# Fitting a nanobody to a surface of methionines and glutamines

How do you grip a surface that is greasy and polar at once? Our target, a secreted protein from Granulibacter bethesdensis, offers a mostly helical site where flexible methionines lie among glutamines. Methionines welcome nonpolar company, while glutamine amides need hydrogen-bond partners if they are buried.

Here is the target: MTLTRHVLPAFVAGLFSIGVAQAADAPSAIPAPTADMKAVRLAAANQLGVLEYCQSRGDISAETLDIQRKIIAMLPPPADAGEAAAEQTGKGGTVSMGGQTISIEDAAKRQQTTPTALCKQMETMLKQNMAQMNSQMNGLKK

And here is the starting nanobody: QVQLQESGGGLVQAGGSLRLSCAASGNIFSLYDMGWYRQAPGKEREFVAAIYTGIFPFYADSVKGRFTISRDNAKNTVYLQMNSLKPEDTAVYYCASGSGLYWGQGTQVTVSS

Here is the predicted structure of the unmutated complex.
């Protein structure tokens, strides 16, 4: 019998609670890979570079670069020595994350779109992220 | 503070499909790089897929061509479409953001032969 039921307790809390009874508790017993703040910083620096590449193409405004710079400034210190190189890689149009890379051009081909469309999509996503973050940081103003 | 909520796990026969969802709320880390990791009993947690900036997908070699990660920006939700499932895909699947800074509680996927 093919089980297609999505039992509410089983698909989330239930399965996951029962599952941890087998001592699959490695995430809680081993410190989370907080060393990945380096990875977060390198990814954010690369994204700044990719946005610079997009701006140099005329696809996005220079104001968008300032948004990304503000986001990077909000990341927990310290800065990583590799951030300058990650940004430089992005300026060449290469998206880099976790040791994997793809050029904007190749990503556009895979998605059956254009580099201009991806650049504009990055700008739109970044503006939405900043707006959402500003709302959270401001809280509910009285 | 980031909260990640997985759903869509379950039991499925080999060759079948499942779609996992991860709804994210909270800070900027949940919006930049979202992904999936999995841990089978007695094994180390391994990377499955991630979507960088909501646009650029990356996959582990073991799932390329079978799994697809995507994001619905309006719902702030990341999906993992898992096709051609194999018993080796049996694991607890964790949604993660910030390259592993934040984790969901996991959802069990069991692929029977």
């Amino acid at each position: 019998m093919t089980l297609t039921r999505h039992v509410l307790p089983a698909f989330v809390a239930g399965l996951f609670s029962i599952g941890v009874a087998q001592a699959a508790d490695a995430p809680s017993a081993i410190p989370a890979p907080t060393a990945d703040m380096k990875a977060v910083r390198l990814a954010a620096a690369n994204q700044l570079g990719v946005l610079e590449y997009c701006q140099s193409r005329g696809d996005i405004s220079a104001e968008t670069l300032d948004i990304q710079r503000k986001i990077i400034a909000m990341l927990p210190p310290p800065a990583d020595a590799g951030e300058a190189a990650a940004e430089q890689t992005g300026k060449g149009g290469t998206v880099s994350m976790g040791g994997q890379t793809i050029s904007i051009e190749d990503a556009a081909k895979r998605q059956q779109t254009t580099p201009t469309a991806l650049c504009k999509q990055m700008e739109t996503m970044l503006k939405q992220n900043m707006a959402q973050m500003n709302s959270q940081m401001n809280g509910l103003k009285k | 503070q980031v909260q990640l909520q997985e759903s869509g796990g379950g039991l499925v026969q080999a060759g079948g499909s499942l779609r996992l969802s991860c709804a994210a709320s909270g800070n900027i880390f949940s919006l930049y790089d979202m992904g999936w990791y999995r841990q089978a009993p007695g094994k180390e947690r391994e990377f499955v897929a991630a979507i960088y900036t909501g646009i650029f997908p990356f996959y582990a070699d073991s799932v390329k061509g079978r799994f697809t990660i995507s994001r619905d920006n309006a719902k702030n939700t990341v999906y993992l479409q898992m096709n051609s499932l194999k018993p080796e895909d049996t694991a607890v699947y964790y949604c993660a953001s910030g390259s592993g800074l934040y984790w969901g509680q996991g959802t069990q996927v069991t692929v029977s032969s």

Numbering runs sequentially along each chain, not by an antibody scheme. Every structure and outcome here comes from computation, with no assay behind it. In each round, a script mutates the binder, and we compare the variant with the current lead, the best design so far.

## The rim and the strand face

We begin in CDR1 with N27H/L31Q, and predicted affinity declines. In the starting design, binder Asn27 grazes target Gln136 and binder Leu31 rests against target Asn129. The variant cannot be placed reliably, so we cannot tell which mutation does the damage.

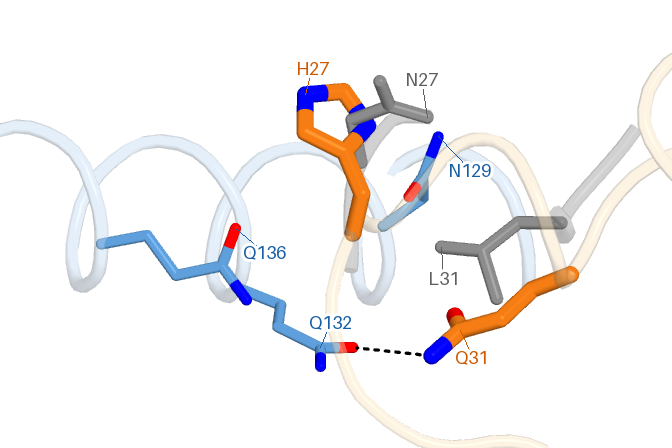
N27H/L31Q near target Asn129, Gln132 and Gln136, with old side chains in gray, new ones in orange and target residues in blue. Here and below, any dashes link polar atoms that lie close in one sampled model; only those that persist from model to model count as bonds in the text.

The binder bearing Y32N/S99F is predicted to stick about as well as the current lead. Tyr32 in CDR1 lies against target Gln47 and Ile71 and hydrogen-bonds to Gln68; the smaller asparagine makes do with a bond to Gln47. In CDR3, position 99 trades target Asp36 for Val40 as the binder shifts. Gains and losses may cancel, and the lead stays.

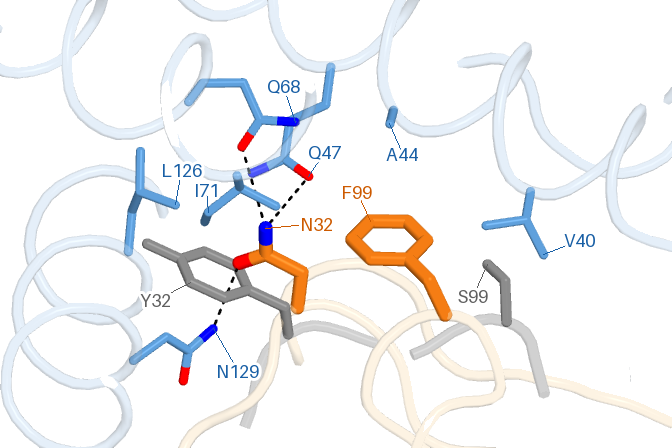
Y32N/S99F with target Val40, Gln47, Gln68 and Ile71, the old binder laid onto the new pose.

Think of D33T/F58A as a predicted downgrade. Binder Asp33 touches target Met97, while Phe58 in CDR2 spreads across Met97, Gln100, Thr101 and Ile102 on the target's strands. No dependable pose emerges. Alanine could hardly cover that much surface, although threonine may share the blame.

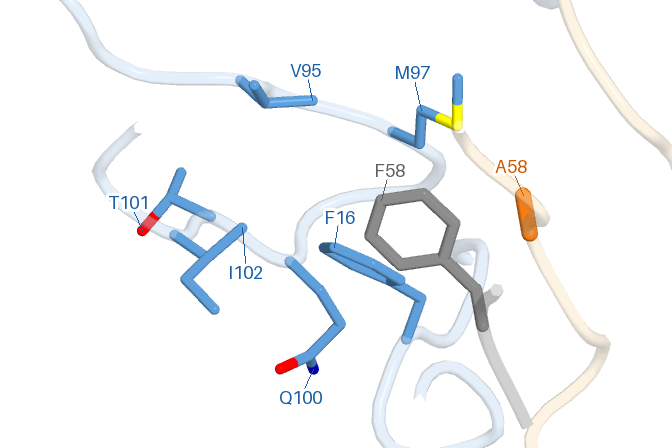
F58A beside target Met97, Gln100, Thr101 and Ile102.

Next, Y59L/G100Y gives a predicted loss of affinity. Binder Tyr59 only brushes target Gln100, and Gly100 in CDR3 has no lasting partner. The variant's position is uncertain, and such sparse contacts do not tell us why.

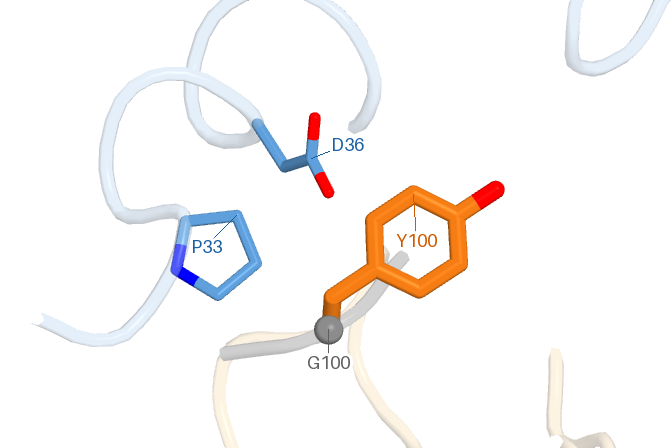
G100Y near target Pro33 and Asp36, the variant laid onto the earlier design's pose.

With L31S/Y52W in place, the model suggests weaker binding. Serine shortens the side chain that meets target Asn129. Tyr52 in CDR2 hydrogen-bonds to the target at Ala43 and Gln47 and leans on Val95 and Met97. Tryptophan may be too bulky there, but without a trustworthy pose that remains a guess.

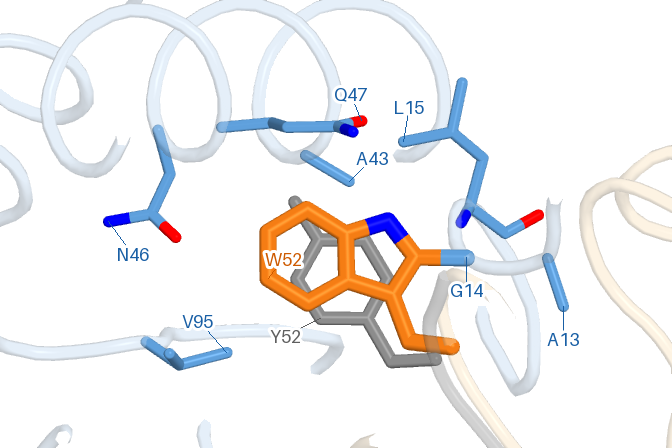
Y52W among target Ala43, Asn46, Gln47 and Val95.

## The central helices and the loops around them

For the I28A/T53F variant, predicted affinity improves greatly. Binder position 28 gives up target Met133 and now just skims Asn129. At position 53 in CDR2, threonine reaches only target Gln47, whereas phenylalanine also reaches Met122. An aromatic ring suits methionine's polarizable sulfur, so this is an appealing explanation, though the two mutations are not separated. The pose also shifts, bringing the binder's framework against target Ile30. This becomes the current lead.

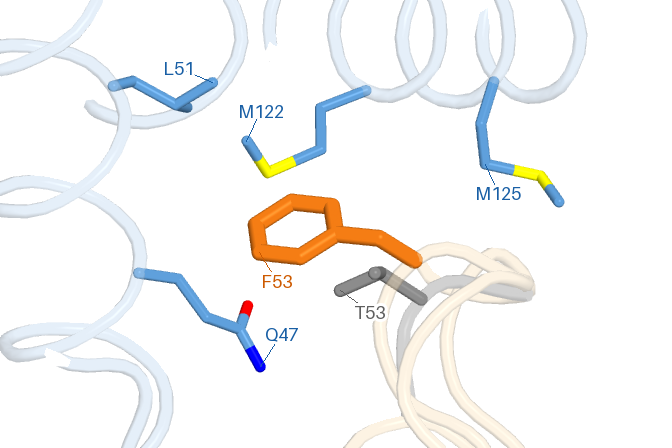
T53F with target Gln47, Leu51, Met122 and Met125.

The binder bearing G26N/F29Y is expected to stick less well than the current lead. Asn26 adds only a faint touch on target Gln136. Binder Phe29 sits against target Ile71, and tyrosine loses that contact as the pose moves. Its hydroxyl may be unwelcome beside a hydrocarbon side chain.

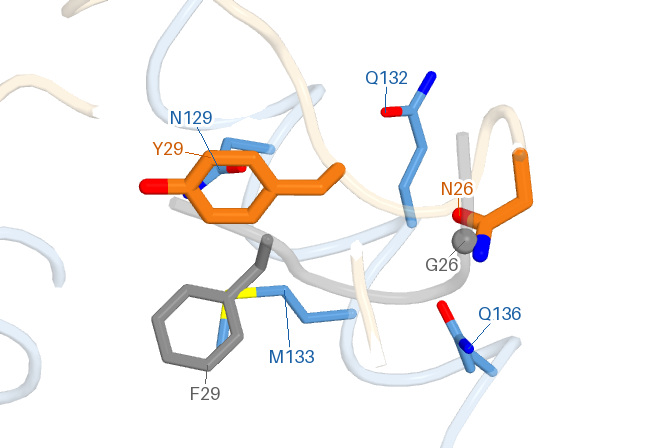
G26N/F29Y near target Asn129, Met133 and Gln136, the old binder laid onto the new pose.

Think of Y52D/L101G as neutral for predicted binding. Aspartate at 52 keeps tyrosine's hydrogen bond to target Gln47 and its contacts with Val95 and Met97, suggesting that the ring is dispensable. Glycine at 101 in CDR3 gives up only light contacts with target Met37, Val40 and Leu75. We keep the lead.

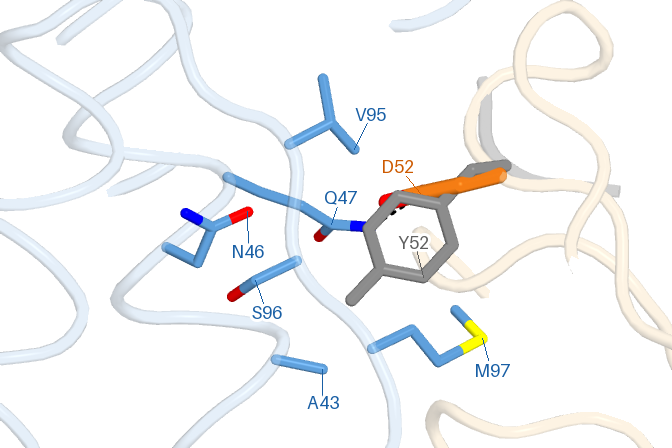
Y52D beside target Gln47, Val95 and Met97.

F53I/F58Y brings a large predicted loss of affinity. Isoleucine replaces the ring lying against target Gln47 and Met122, and tyrosine adds a hydroxyl to the ring covering target Val95, Met97 and Ile102. Both look conservative on paper, yet the variant finds no convincing pose. At least one of these sites seems particular about its occupant.

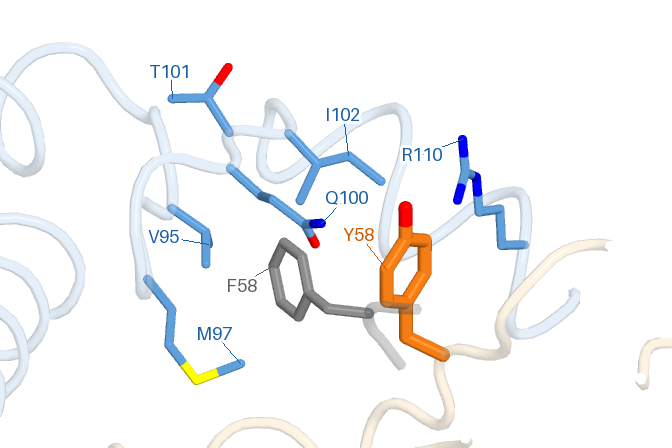
F58Y with target Val95, Met97, Gln100 and Ile102.

With F29L/G54E in place, the binder is modelled as binding far worse, and again cannot be placed reliably. Leucine removes the ring that meets target Ile71. Binder Gly54 sits just within reach of target Met125, where glutamate could bring both crowding and a charge into greasy surroundings.

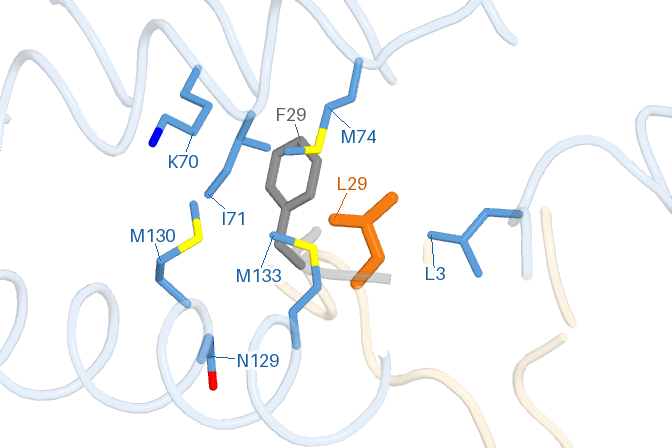
F29L near target Ile71, Met74 and Met133.

For the N27T/L101I variant, predicted affinity holds steady. Threonine at 27 loosens the contact with target Met133, while isoleucine at 101 settles more firmly against target Val40. The pose shifts, and binder Tyr32 loses its bond to target Gln47. It looks like an even trade, and the lead is unchanged.

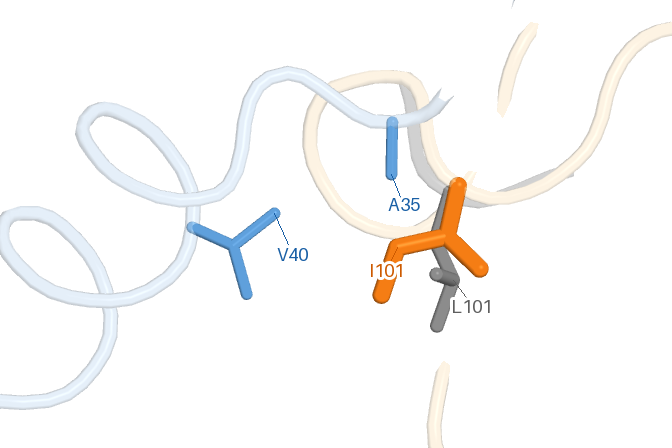
L101I with target Ala35 and Val40, the old binder laid onto the new pose.

## CDR2 and its neighbors in CDR1 and CDR3

The binder bearing A50H/I55L is predicted to stick far worse than the current lead. Histidine at 50 meets target Met97, as alanine does. Leucine at 55 keeps target Gln121 and adds Met122 and a backbone hydrogen bond to Gln111. But the binder moves, and its Tyr32 loses the bonds to target Gln47 and Gln68. Perhaps the larger histidine pushes it out of place; local gains can mislead.

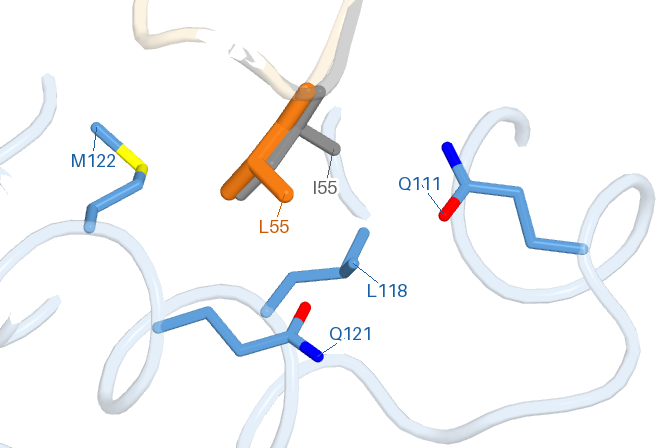
I55L beside target Gln111, Leu118, Gln121 and Met122.

Think of I55V/G98F as a predicted upgrade. Valine at 55, though smaller than isoleucine, keeps target Gln121 and adds Met122. In CDR3, Gly98 hardly reaches target Val40, while phenylalanine extends to Ile71 and Leu75, taking over Ile71 from binder Tyr32. Covering that nonpolar patch plausibly helps, although valine may contribute too. Both mutations join the current lead.

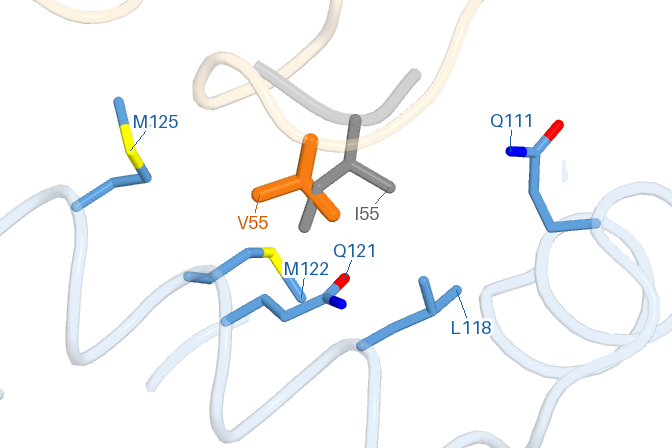
I55V with target Leu118, Gln121 and Met122.

S30G/F53P produces a steep predicted loss of affinity. Binder Ser30 has no steady partner, but Phe53 now nestles among target Gln47, Leu51, Met122 and Leu126. The variant docks differently, with Pro53 at target Val40 and Gly30 glancing off Met97. Proline removes the ring and constrains the backbone, so it is the likelier culprit.

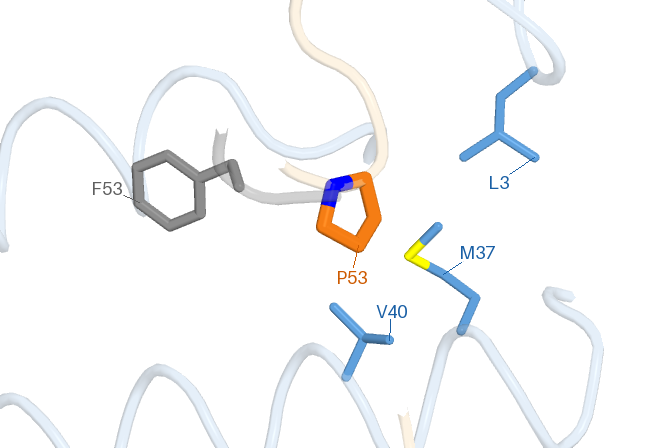
F53P near target Met37 and Val40, the old binder laid onto the new pose.

With A28I/L31I in place, the model points to much weaker binding. Restoring isoleucine at 28 gains a contact with target Asn129, while position 31 exchanges a light touch on Asn129 for one on Met125. Binder Tyr32 loses its bond to target Gln47. Branching close to the backbone may strain CDR1, but the contacts hardly explain so large a drop.

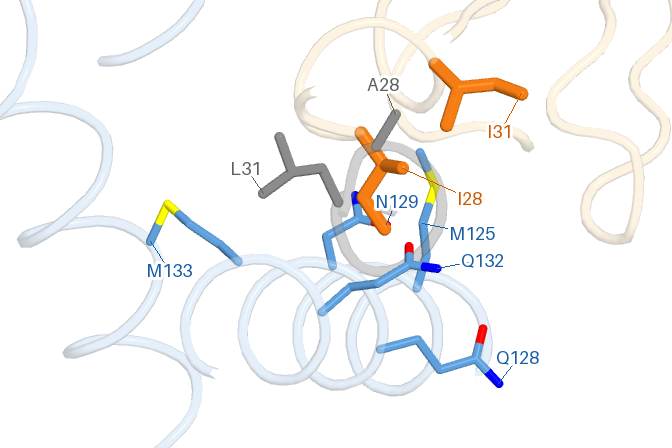
A28I/L31I with target Met125, Asn129 and Met133.

For the Y32N/Y52D variant, predicted affinity improves. Asparagine at 32 gives up tyrosine's contacts with target Met125, Leu126 and Asn129 but keeps the hydrogen bonds to Gln47 and Gln68. Aspartate at 52 switches its hydrogen bond from target Asn46 to Gln47, while binder Val55 gains a backbone bond to target Gln111. Short polar groups may let the loops settle closer around Gln47. Each mutation appeared earlier in a neutral pair on another lead, so context seems to matter. We carry both forward.

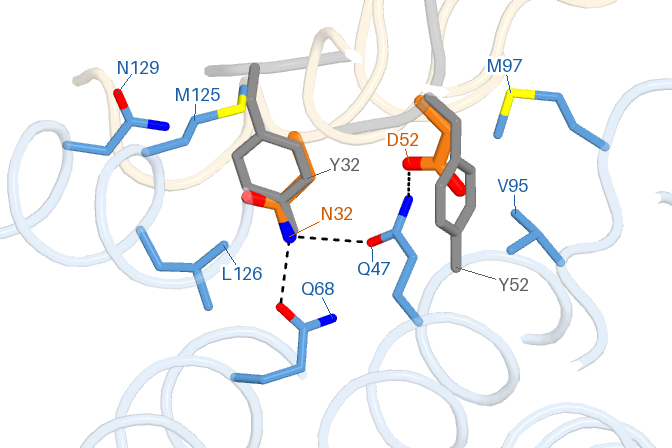
Y32N/Y52D with target Gln47, Gln68, Val95 and Met97.

The binder bearing D52L/G100P is expected to stick much less well than the current lead. Leucine at 52 keeps target Val95 and Met97 but cannot offer aspartate's hydrogen bond to Gln47. Proline at 100 loses glycine's slight contacts with target Ala35 and Val40. The pose shifts, and binder Asn32 lets go of target Gln68. Weakening this polar network is a likely cause, though proline may also distort CDR3.

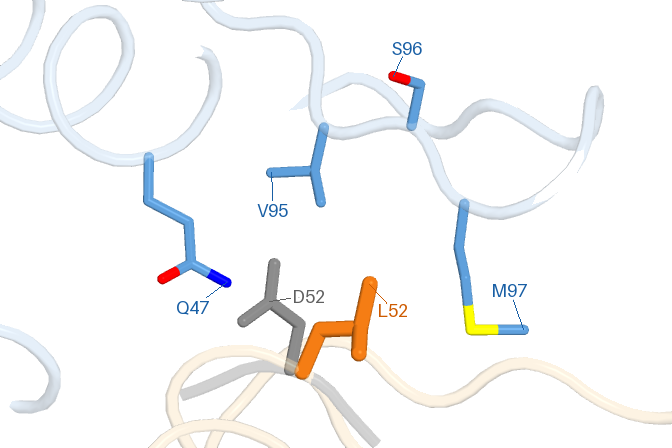
D52L beside target Gln47, Val95 and Met97.

Think of A50L/G54V as a severe predicted downgrade. Binder Ala50 already touches target Met97, and Gly54 lies close to target Met125. Enlarging both leaves no credible pose. There may simply be too little room, which would fit the earlier variants at these positions.

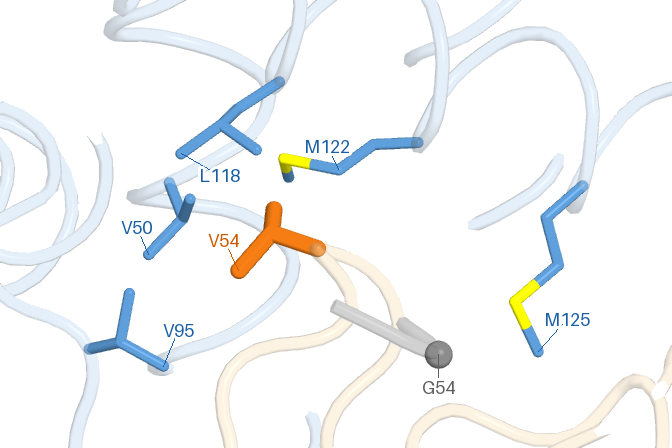
G54V near target Leu118, Met122 and Met125, the variant laid onto the earlier design's pose.

## The whole interface

The best design combines I28A/T53F, I55V/G98F and Y32N/Y52D. It is predicted to bind far better than the starting nanobody, and its interface is modelled with confidence.

Its sequence is: QVQLQESGGGLVQAGGSLRLSCAASGNAFSLNDMGWYRQAPGKEREFVAAIDFGVFPFYADSVKGRFTISRDNAKNTVYLQMNSLKPEDTAVYYCASFSGLYWGQGTQVTVSS

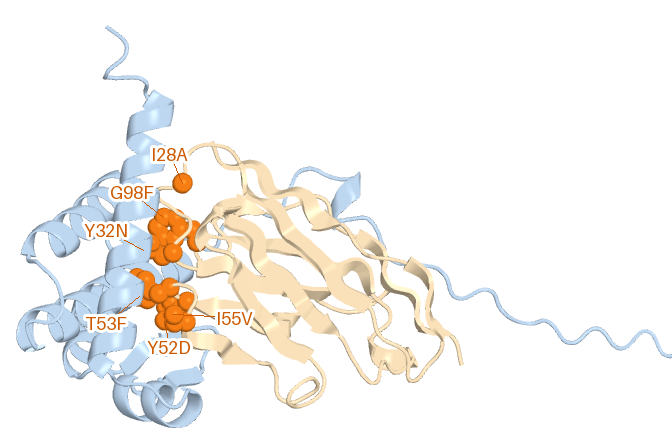
The final complex, with the target in pale blue, the binder in pale orange and side chains that differ from the start as orange spheres.

So what does this target want? Because mutations come in pairs, single positions are read by inference, but the predictions favor aromatic rings around a compact polar center. Binder Phe53 covers target Leu51, Met122 and Leu126, and Phe98 covers Val40, Ala44, Ile71 and Leu75. Binder Phe29 meets target Ile71, Met74 and Met133, while Phe56 and Phe58 cover the strand face around Val95, with Phe56 also reaching the neighboring helices.

At the center, the predictions favor short hydrogen-bonding side chains. Binder Asn32, Asp33 and Asp52 converge on target Gln47, and Asn32 also holds Gln68. Nearby, they favor small residues: Ala28, Ala50, Gly54 and Val55. Binder position 101 appears more forgiving.

The things to avoid, on these predictions, are added bulk at binder positions 50 and 54, leucine or tryptophan at 52, and replacements for the phenylalanines at 29, 53 and 58, even similar-looking ones. Above all, be wary of a new contact that comes at the price of the hydrogen bonds to target Gln47 and Gln68.